# Mutating a nanobody against a carrot TF-B3 domain-containing protein

A lysine in one of the target's loops was the landmark of this site, with a valine beside it and acidic residues on either side. The target was a TF-B3 domain-containing protein from carrot (Daucus carota subsp. sativus), and the binder was a nanobody. All structures and binding outcomes here were computed rather than measured, so they may be mistaken.

Target sequence: MDLSGVVVEKFIKILTIADMESDEMKLPGKIISKYGNLIPNTFLLKFLNGYEVPVMHNEENGTISGLSTVYADLDLKVGEMLVFEFDGSMHFNVYVIGTDRLEIEYPCVVHQFQKTRPRNGISLPLKYHTRFLV

Starting nanobody: QVQLVETGGGSVQAGDSLTLSCAASERIFRRLDMGWYRQVPGKEREPVAALSSRTGRTNYADSVEGRFTISRDNAKNTMYLRMSSLKPEDTAVYYCAAGAVIDFDGDVDYWGQGTQVTVSS

The two are predicted to dock like this:
Amino acid sequence: MDLSGVVVEKFIKILTIADMESDEMKLPGKIISKYGNLIPNTFLLKFLNGYEVPVMHNEENGTISGLSTVYADLDLKVGEMLVFEFDGSMHFNVYVIGTDRLEIEYPCVVHQFQKTRPRNGISLPLKYHTRFLV
Amino acid sequence: QVQLVETGGGSVQAGDSLTLSCAASERIFRRLDMGWYRQVPGKEREPVAALSSRTGRTNYADSVEGRFTISRDNAKNTMYLRMSSLKPEDTAVYYCAAGAVIDFDGDVDYWGQGTQVTVSS
């Protein structure tokens, strides 16, 4: 099996006001029907700048949750487009296209202090669960 | 539930300048592109100027480019339209708008109530 031939499924979401006031997003029915059993209950959204955030998959509802953190951390705007890529792994690659139809310049996410290991007992409130910033 | 408030309209002579203001809630100001539209009675609203909330890029209608300047004050959540070299044809009700406005081709999510600008010959 040549991994270079892995099929990457893509879908988009253009952000509305309602979307940005919600923590949840519905996955497209074709993604659920094809890959629902392969999507773990918790997985990562990965962005080009190295920002990663865990999200929860609700298989019963066909939704993911944890998106309010993404909207805040990347300072996302209404009308911007999220492009999701799924390659069958434990994460989705995500890209953000601005309202000018160009990929945004990703901000530096403020959570650099969260690089310490989770098992170290860091007691800071974790509004954002990021691993790294670029 | 007033989300956008225009001020600064009035009557002026051709060649004069006038600055319009649009105060917005922080939620709107941070999240949406904003712009100005105008309407002459009996005609459709038309775009005048827009400003990207992400990049600060501006866009202007051909009829006002070089004469009007859109700007913002992030500390006050306020957008401005400085109108100079005003002409009688600029007479209209001016509306503050927020939404997919940067390229003049998307939906407006919020409108202000409008402010009258009248330019006499």

Numbering runs sequentially along each chain and follows no antibody scheme. At the start, the binder's CDR1 lay along the target's Lys77 and Val78, CDR2 reached toward Glu80, and CDR3 met Ile17, Thr99 and Arg101. Each round mutated the best design so far, called the template.

## Round 1: R54I

R54I was predicted to weaken binding greatly relative to the template. The binder's Arg54, in CDR2, had formed a salt bridge with the target's Glu80, hydrogen-bonded to the backbone of Asp75, and rested against Lys77 and Ile104. Isoleucine is short and nonpolar, so it can supply neither the charge nor the side-chain hydrogen bond. That probably explains why the variant could not be placed reliably on the target.

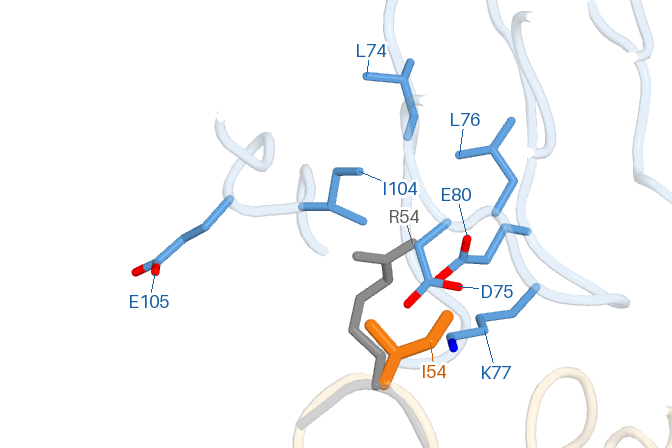
R54I, laid onto the earlier design's pose near the target's Asp75, Lys77, Glu80 and Ile104, with the old side chain gray, the new one orange and target residues blue. These views use one predicted model apiece and draw its polar contacts as dashes; the text goes by what most predictions agree on, which may be fewer bonds.

## Round 2: S53G

S53G came out as a predicted regression from the template. The binder's Ser53, also in CDR2, had only grazed the target's Lys77, yet the glycine variant had no dependable pose. So faint a contact hardly explains the loss. Glycine may have loosened the loop that presents Arg54.

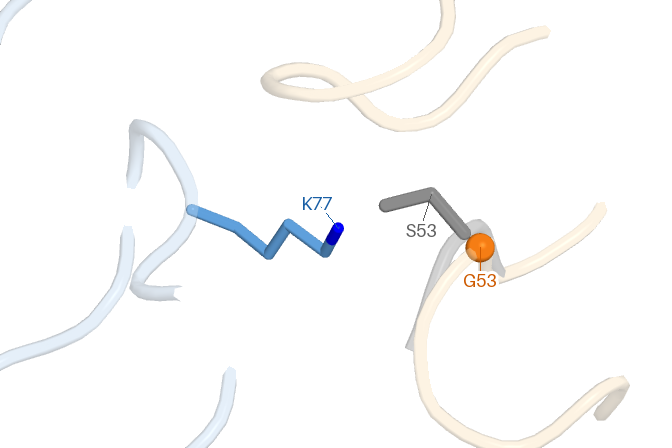
S53G beside the target's Lys77.

## Round 3: I102Y

For the I102Y variant, predicted affinity rose, and it became the template. In CDR3, the binder's Ile102 had leaned on the target's Thr99, whereas tyrosine covered both Thr99 and Asp100. A flat ring with a polar tip plausibly suited this polar loop better. Elsewhere, the binder's Asp33 settled against Thr99, while its Arg31 lost touch with the target's Met20.

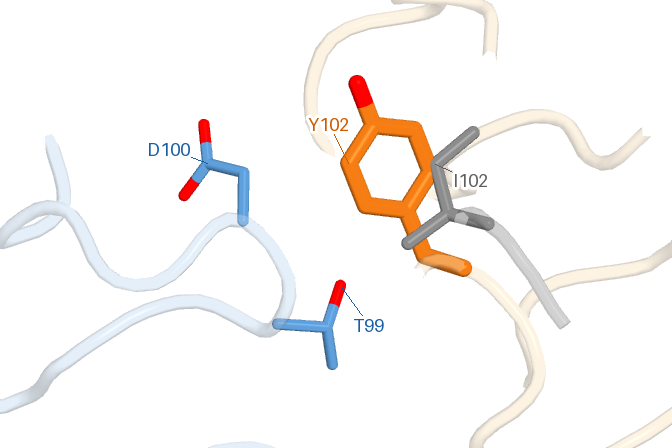
I102Y with the target's Thr99 and Asp100.

## Round 4: D109N

D109N and the template were predicted to be roughly equivalent, so the mutation was not kept. The binder's Asp109, in CDR3, had lain against the target's helical Ile17, and asparagine did the same. The two side chains have nearly the same shape, which suggests that the negative charge mattered little here.

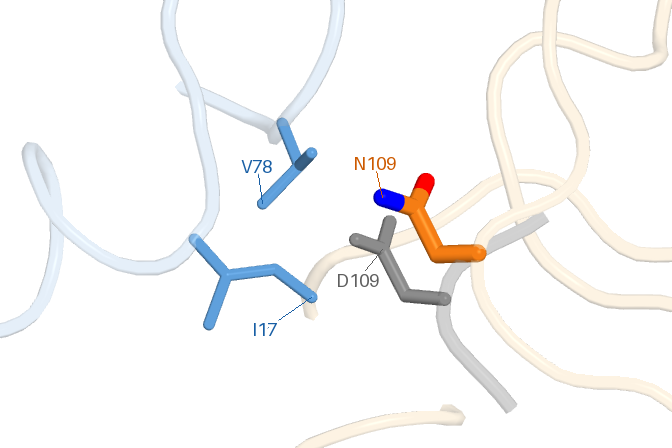
D109N near the target's Ile17 and Val78.

## Round 5: D109A

Predicted binding after D109A was reduced. Where the binder's aspartate had pressed against the target's Ile17, alanine only brushed it. Taken with the asparagine result, this suggested that position 109 needed enough length to reach the helix in this template.

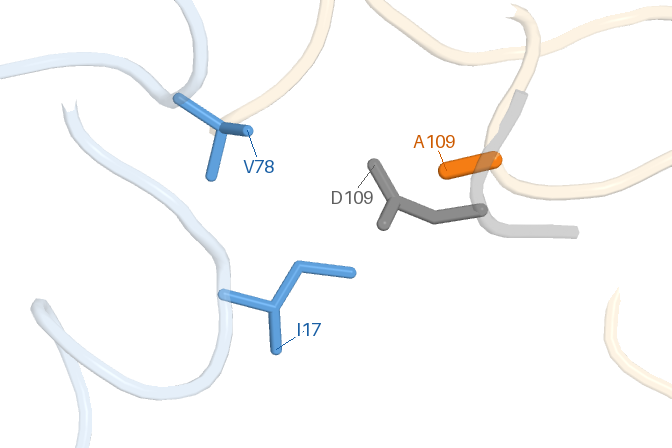
D109A near the target's Ile17 and Val78.

## Round 6: R54Y

When R54Y was introduced, predicted binding declined sharply. No trustworthy pose emerged to replace the one in which the binder's Arg54 linked the target's Glu80 and the Asp75 backbone. Tyrosine offers bulk and a hydroxyl but no positive charge. With isoleucine also faring badly, arginine's charge and flexible reach looked like the important features.

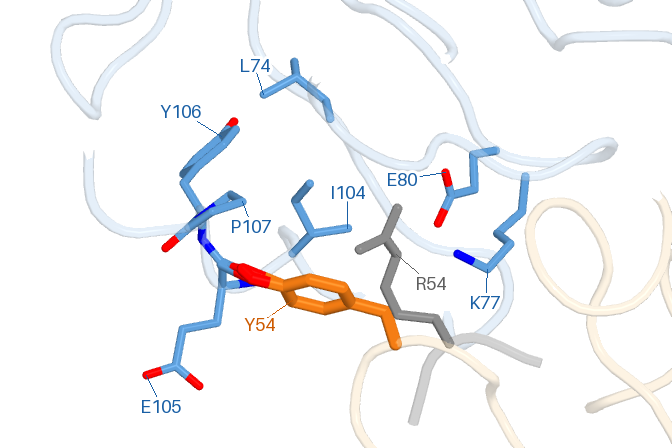
R54Y among the target's Leu74, Lys77, Glu80 and Ile104.

## Round 7: D103H

D103H was predicted to improve binding and was carried forward. The binder's Asp103, in CDR3, had formed a salt bridge with the target's Arg101. Histidine gave that up and lay against both Asp100 and Arg101. Broader contact from the ring may have made up for the lost charge pair.

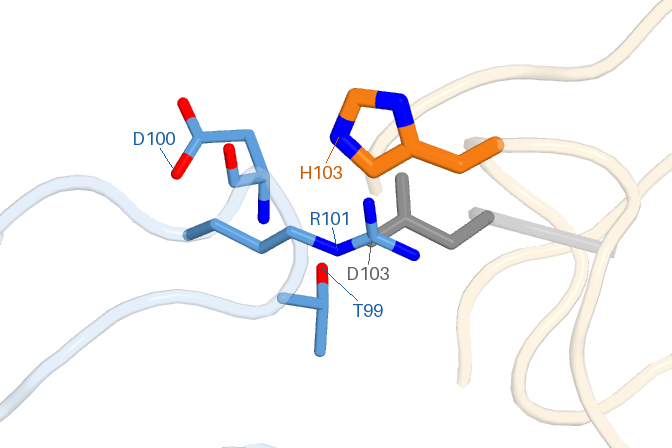
D103H alongside the target's Thr99, Asp100 and Arg101.

## Round 8: Y102W

Y102W was a step back from the template in the predictions. In this background the binder's Tyr102 rested on the target's Asp100, and so did tryptophan, so the contacts did not explain the difference. The larger ring may have fitted less well, or the tyrosine hydroxyl may have been missed.

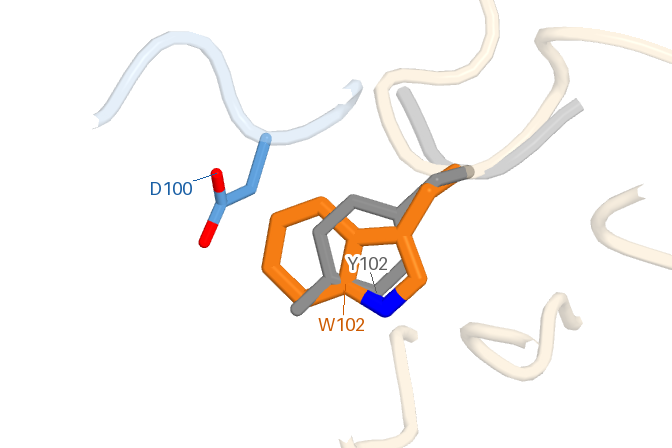
Y102W next to the target's Asp100.

## Round 9: L32F

With L32F, predicted affinity stayed about level, and the template was retained. In CDR1, the binder's Leu32 had touched the target's Val78, while phenylalanine spanned both Val78 and Ile17. However, the binder's Asp109 and Tyr110 lost their hold on Ile17. The ring seemed to take over a hydrophobic patch that CDR3 had been covering, with little net gain.

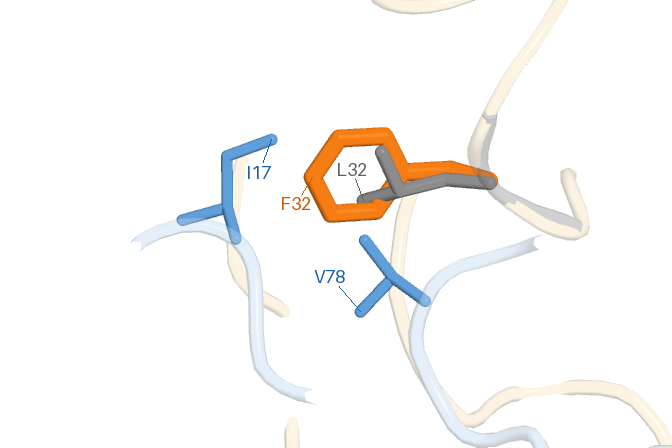
L32F with the target's Ile17 and Val78.

## Round 10: R31Y, S53P and D109G

R31Y, S53P and D109G together were predicted to bind far more weakly than the template. The binder's Arg31 had shared a backbone hydrogen bond with the target's Val78, its Ser53 had skimmed Lys77, and its Asp109 had rested on Ile17. The variant gave no reliable pose. Proline could have distorted CDR2, and glycine removed a contacting side chain, but this round could not apportion the damage.

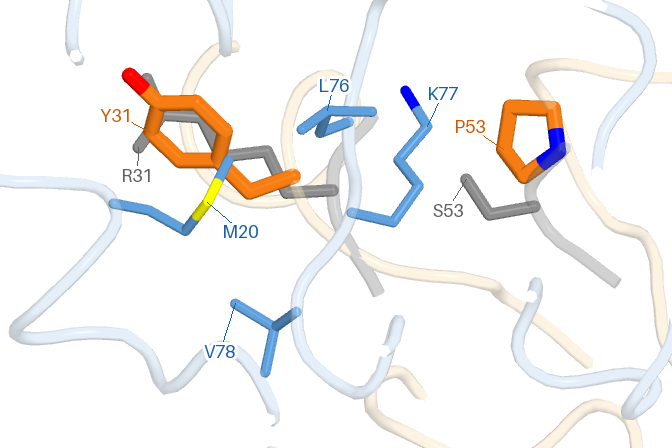
R31Y and S53P near the target's Met20, Leu76, Lys77 and Val78.

## Round 11: D109G

Modelled binding after D109G alone was reduced. The binder's Asp109 had reached the target's Ile17, whereas glycine made no lasting contact, consistent with the alanine result. The decline was smaller than in round 10, so the other mutations there had probably added to that loss.

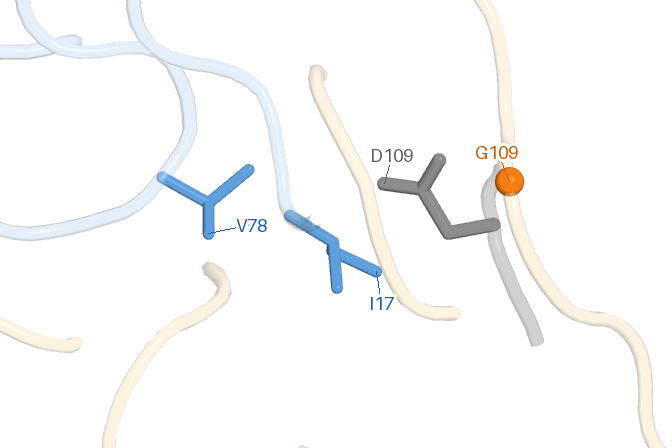
D109G near the target's Ile17 and Val78.

## Round 12: R31L

When R31L went into the template, predicted binding declined. The binder's residue 31 kept its hydrogen bond to the target's Val78, as expected for a bond between backbones. The changes appeared in CDR2, where the binder's Arg54 lost its contact with Lys77 and a hydrogen bond it had been making to the Leu74 backbone. The cost may therefore have been indirect.

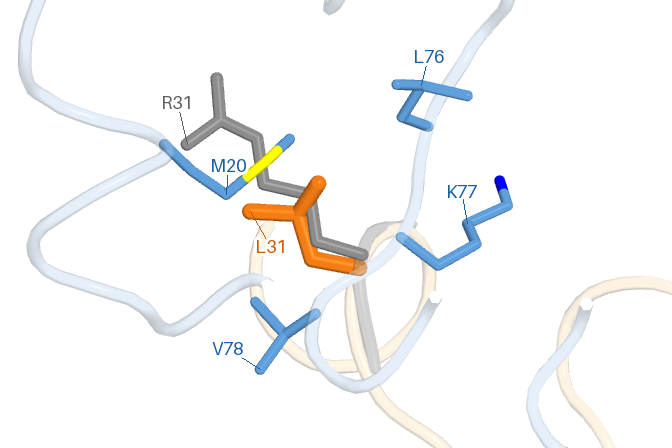
R31L beside the target's Met20, Leu76, Lys77 and Val78.

## Round 13: R31L, L32F and H103D

R31L, L32F and H103D together were predicted to improve binding, and all three entered the template. The binder's Leu31 preserved the backbone bond to the target's Val78, Phe32 extended from Val78 to Ile17, and the restored Asp103 traded histidine's packing for the salt bridge to Arg101. The binder's Tyr102 also regained Thr99. In exchange, its Asp109 and Tyr110 left Ile17, and its Arg54 lost the bond to Leu74.

Neither CDR1 mutation had helped alone, and histidine had earlier outperformed aspartate at 103. The gain therefore seemed to depend on the combination, and no single mutation could be credited.

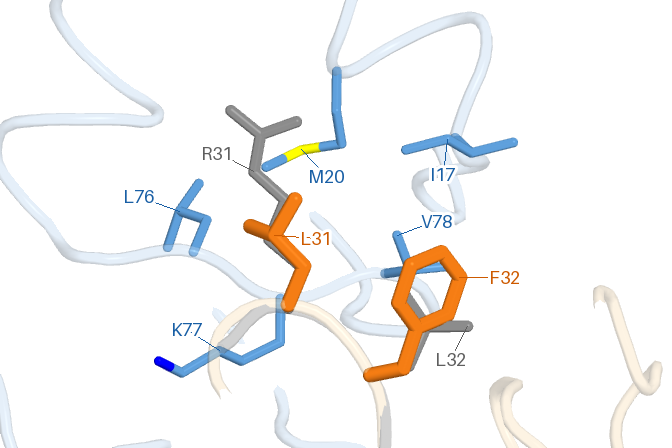
R31L and L32F with the target's Ile17, Met20, Lys77 and Val78.

## Round 14: R27L, R57F and Y102T

The combination of R27L, R57F and Y102T was a large predicted regression. In CDR1, Leu27 still touched the target's Glu21 but could not reproduce the binder's Arg27 salt bridge. In CDR2, Arg57 had only grazed the target's Asp100 and Leu102, and phenylalanine found no stable contact. Nor did Thr102, where tyrosine had covered the target's Thr99 and Asp100.

The binder's Asp33 also let go of Thr99, and its Arg54 came off Lys77. New contacts from Leu31 to the target's Met20 and Val78, and a hydrogen bond from Ser53 to Lys77, evidently did not compensate. The individual costs could not be separated.

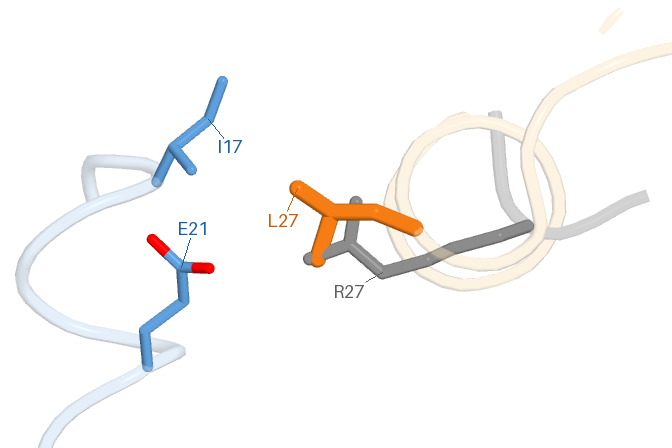
R27L near the target's Ile17 and Glu21.

## Round 15: F32D, A100H and D103Y

With F32D, A100H and D103Y, predicted affinity fell steeply, and no credible pose remained. Aspartate put a charge where the binder's Phe32 had covered the target's hydrophobic Ile17 and Val78. Histidine added bulk where Ala100, in CDR3, had just skimmed the target's Val78 and Gly79. Tyrosine removed the binder's salt bridge to Arg101, although round 7 had shown that this bridge could be traded away. Any of these could have contributed.

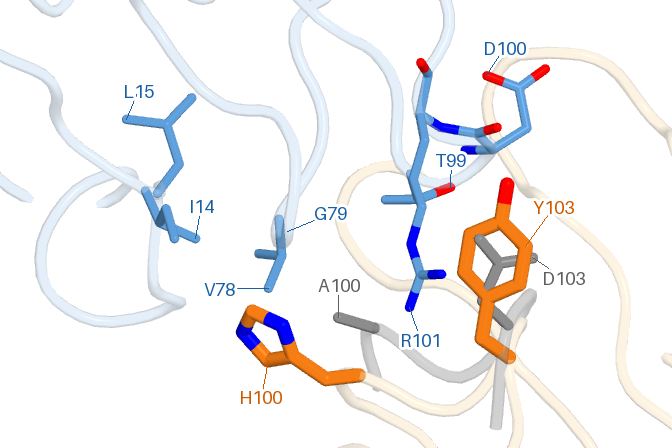
D103Y and A100H near the target's Val78, Gly79, Thr99, Asp100 and Arg101.

## Round 16: Y102I

Y102I was predicted to be much weaker than the template. The binder's tyrosine had spanned the target's Thr99 and Asp100, while isoleucine scarcely reached Thr99. The binder's Asp33 also stopped nestling against Thr99. This reversed round 3 and supported the idea that tyrosine both covered the loop and helped seat Asp33.

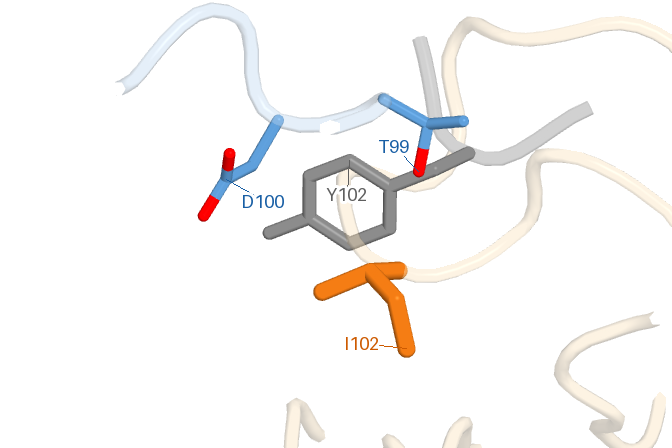
Y102I with the target's Thr99 and Asp100.

## The final design and what the predictions favored

The best design came from round 13 and differed from the start by R31L, L32F and I102Y. It was predicted to bind far better than the starting nanobody, with a confidently modelled interface.

Final nanobody: QVQLVETGGGSVQAGDSLTLSCAASERIFRLFDMGWYRQVPGKEREPVAALSSRTGRTNYADSVEGRFTISRDNAKNTMYLRMSSLKPEDTAVYYCAAGAVYDFDGDVDYWGQGTQVTVSS

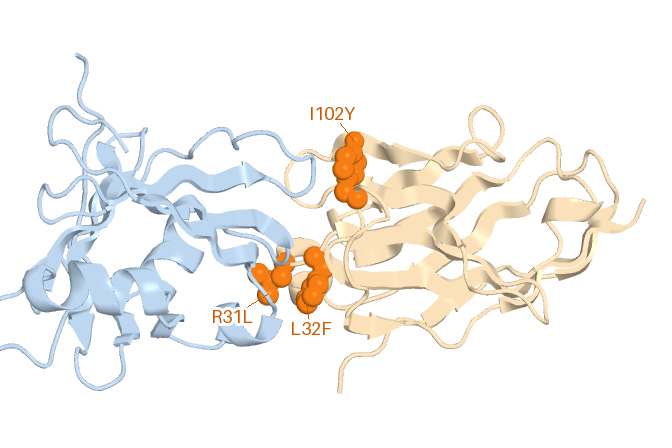
The final complex, with the target pale blue, the binder pale orange and side chains that differ from the start as orange spheres.

The predictions most clearly favored arginine at binder position 54, facing the target's Glu80 and Asp75 backbone, and tyrosine at 102, covering Thr99 and Asp100 with Asp33 bonded to Thr99 nearby. In CDR1, the backbones of binder residues 30 and 31 held the target's Lys77 and Val78. Phe32 covered the hydrophobic Ile17 and Val78, and was favored in combination with Leu31 and Asp103.

Complementary charges completed the modelled interface, with the binder's Arg27 facing the target's Glu21 and its Asp103 and Asp105 facing Arg101. Histidine also served at 103, depending on the background.

The predictions argued against uncharged replacements for Arg54, glycine at 53, and either isoleucine or tryptophan at 102. They also disfavored shortening residue 109 while it still reached the target's Ile17. A charge at 32, proline at 53 and bulk at 100 remained suspect, though each was tested only alongside other mutations.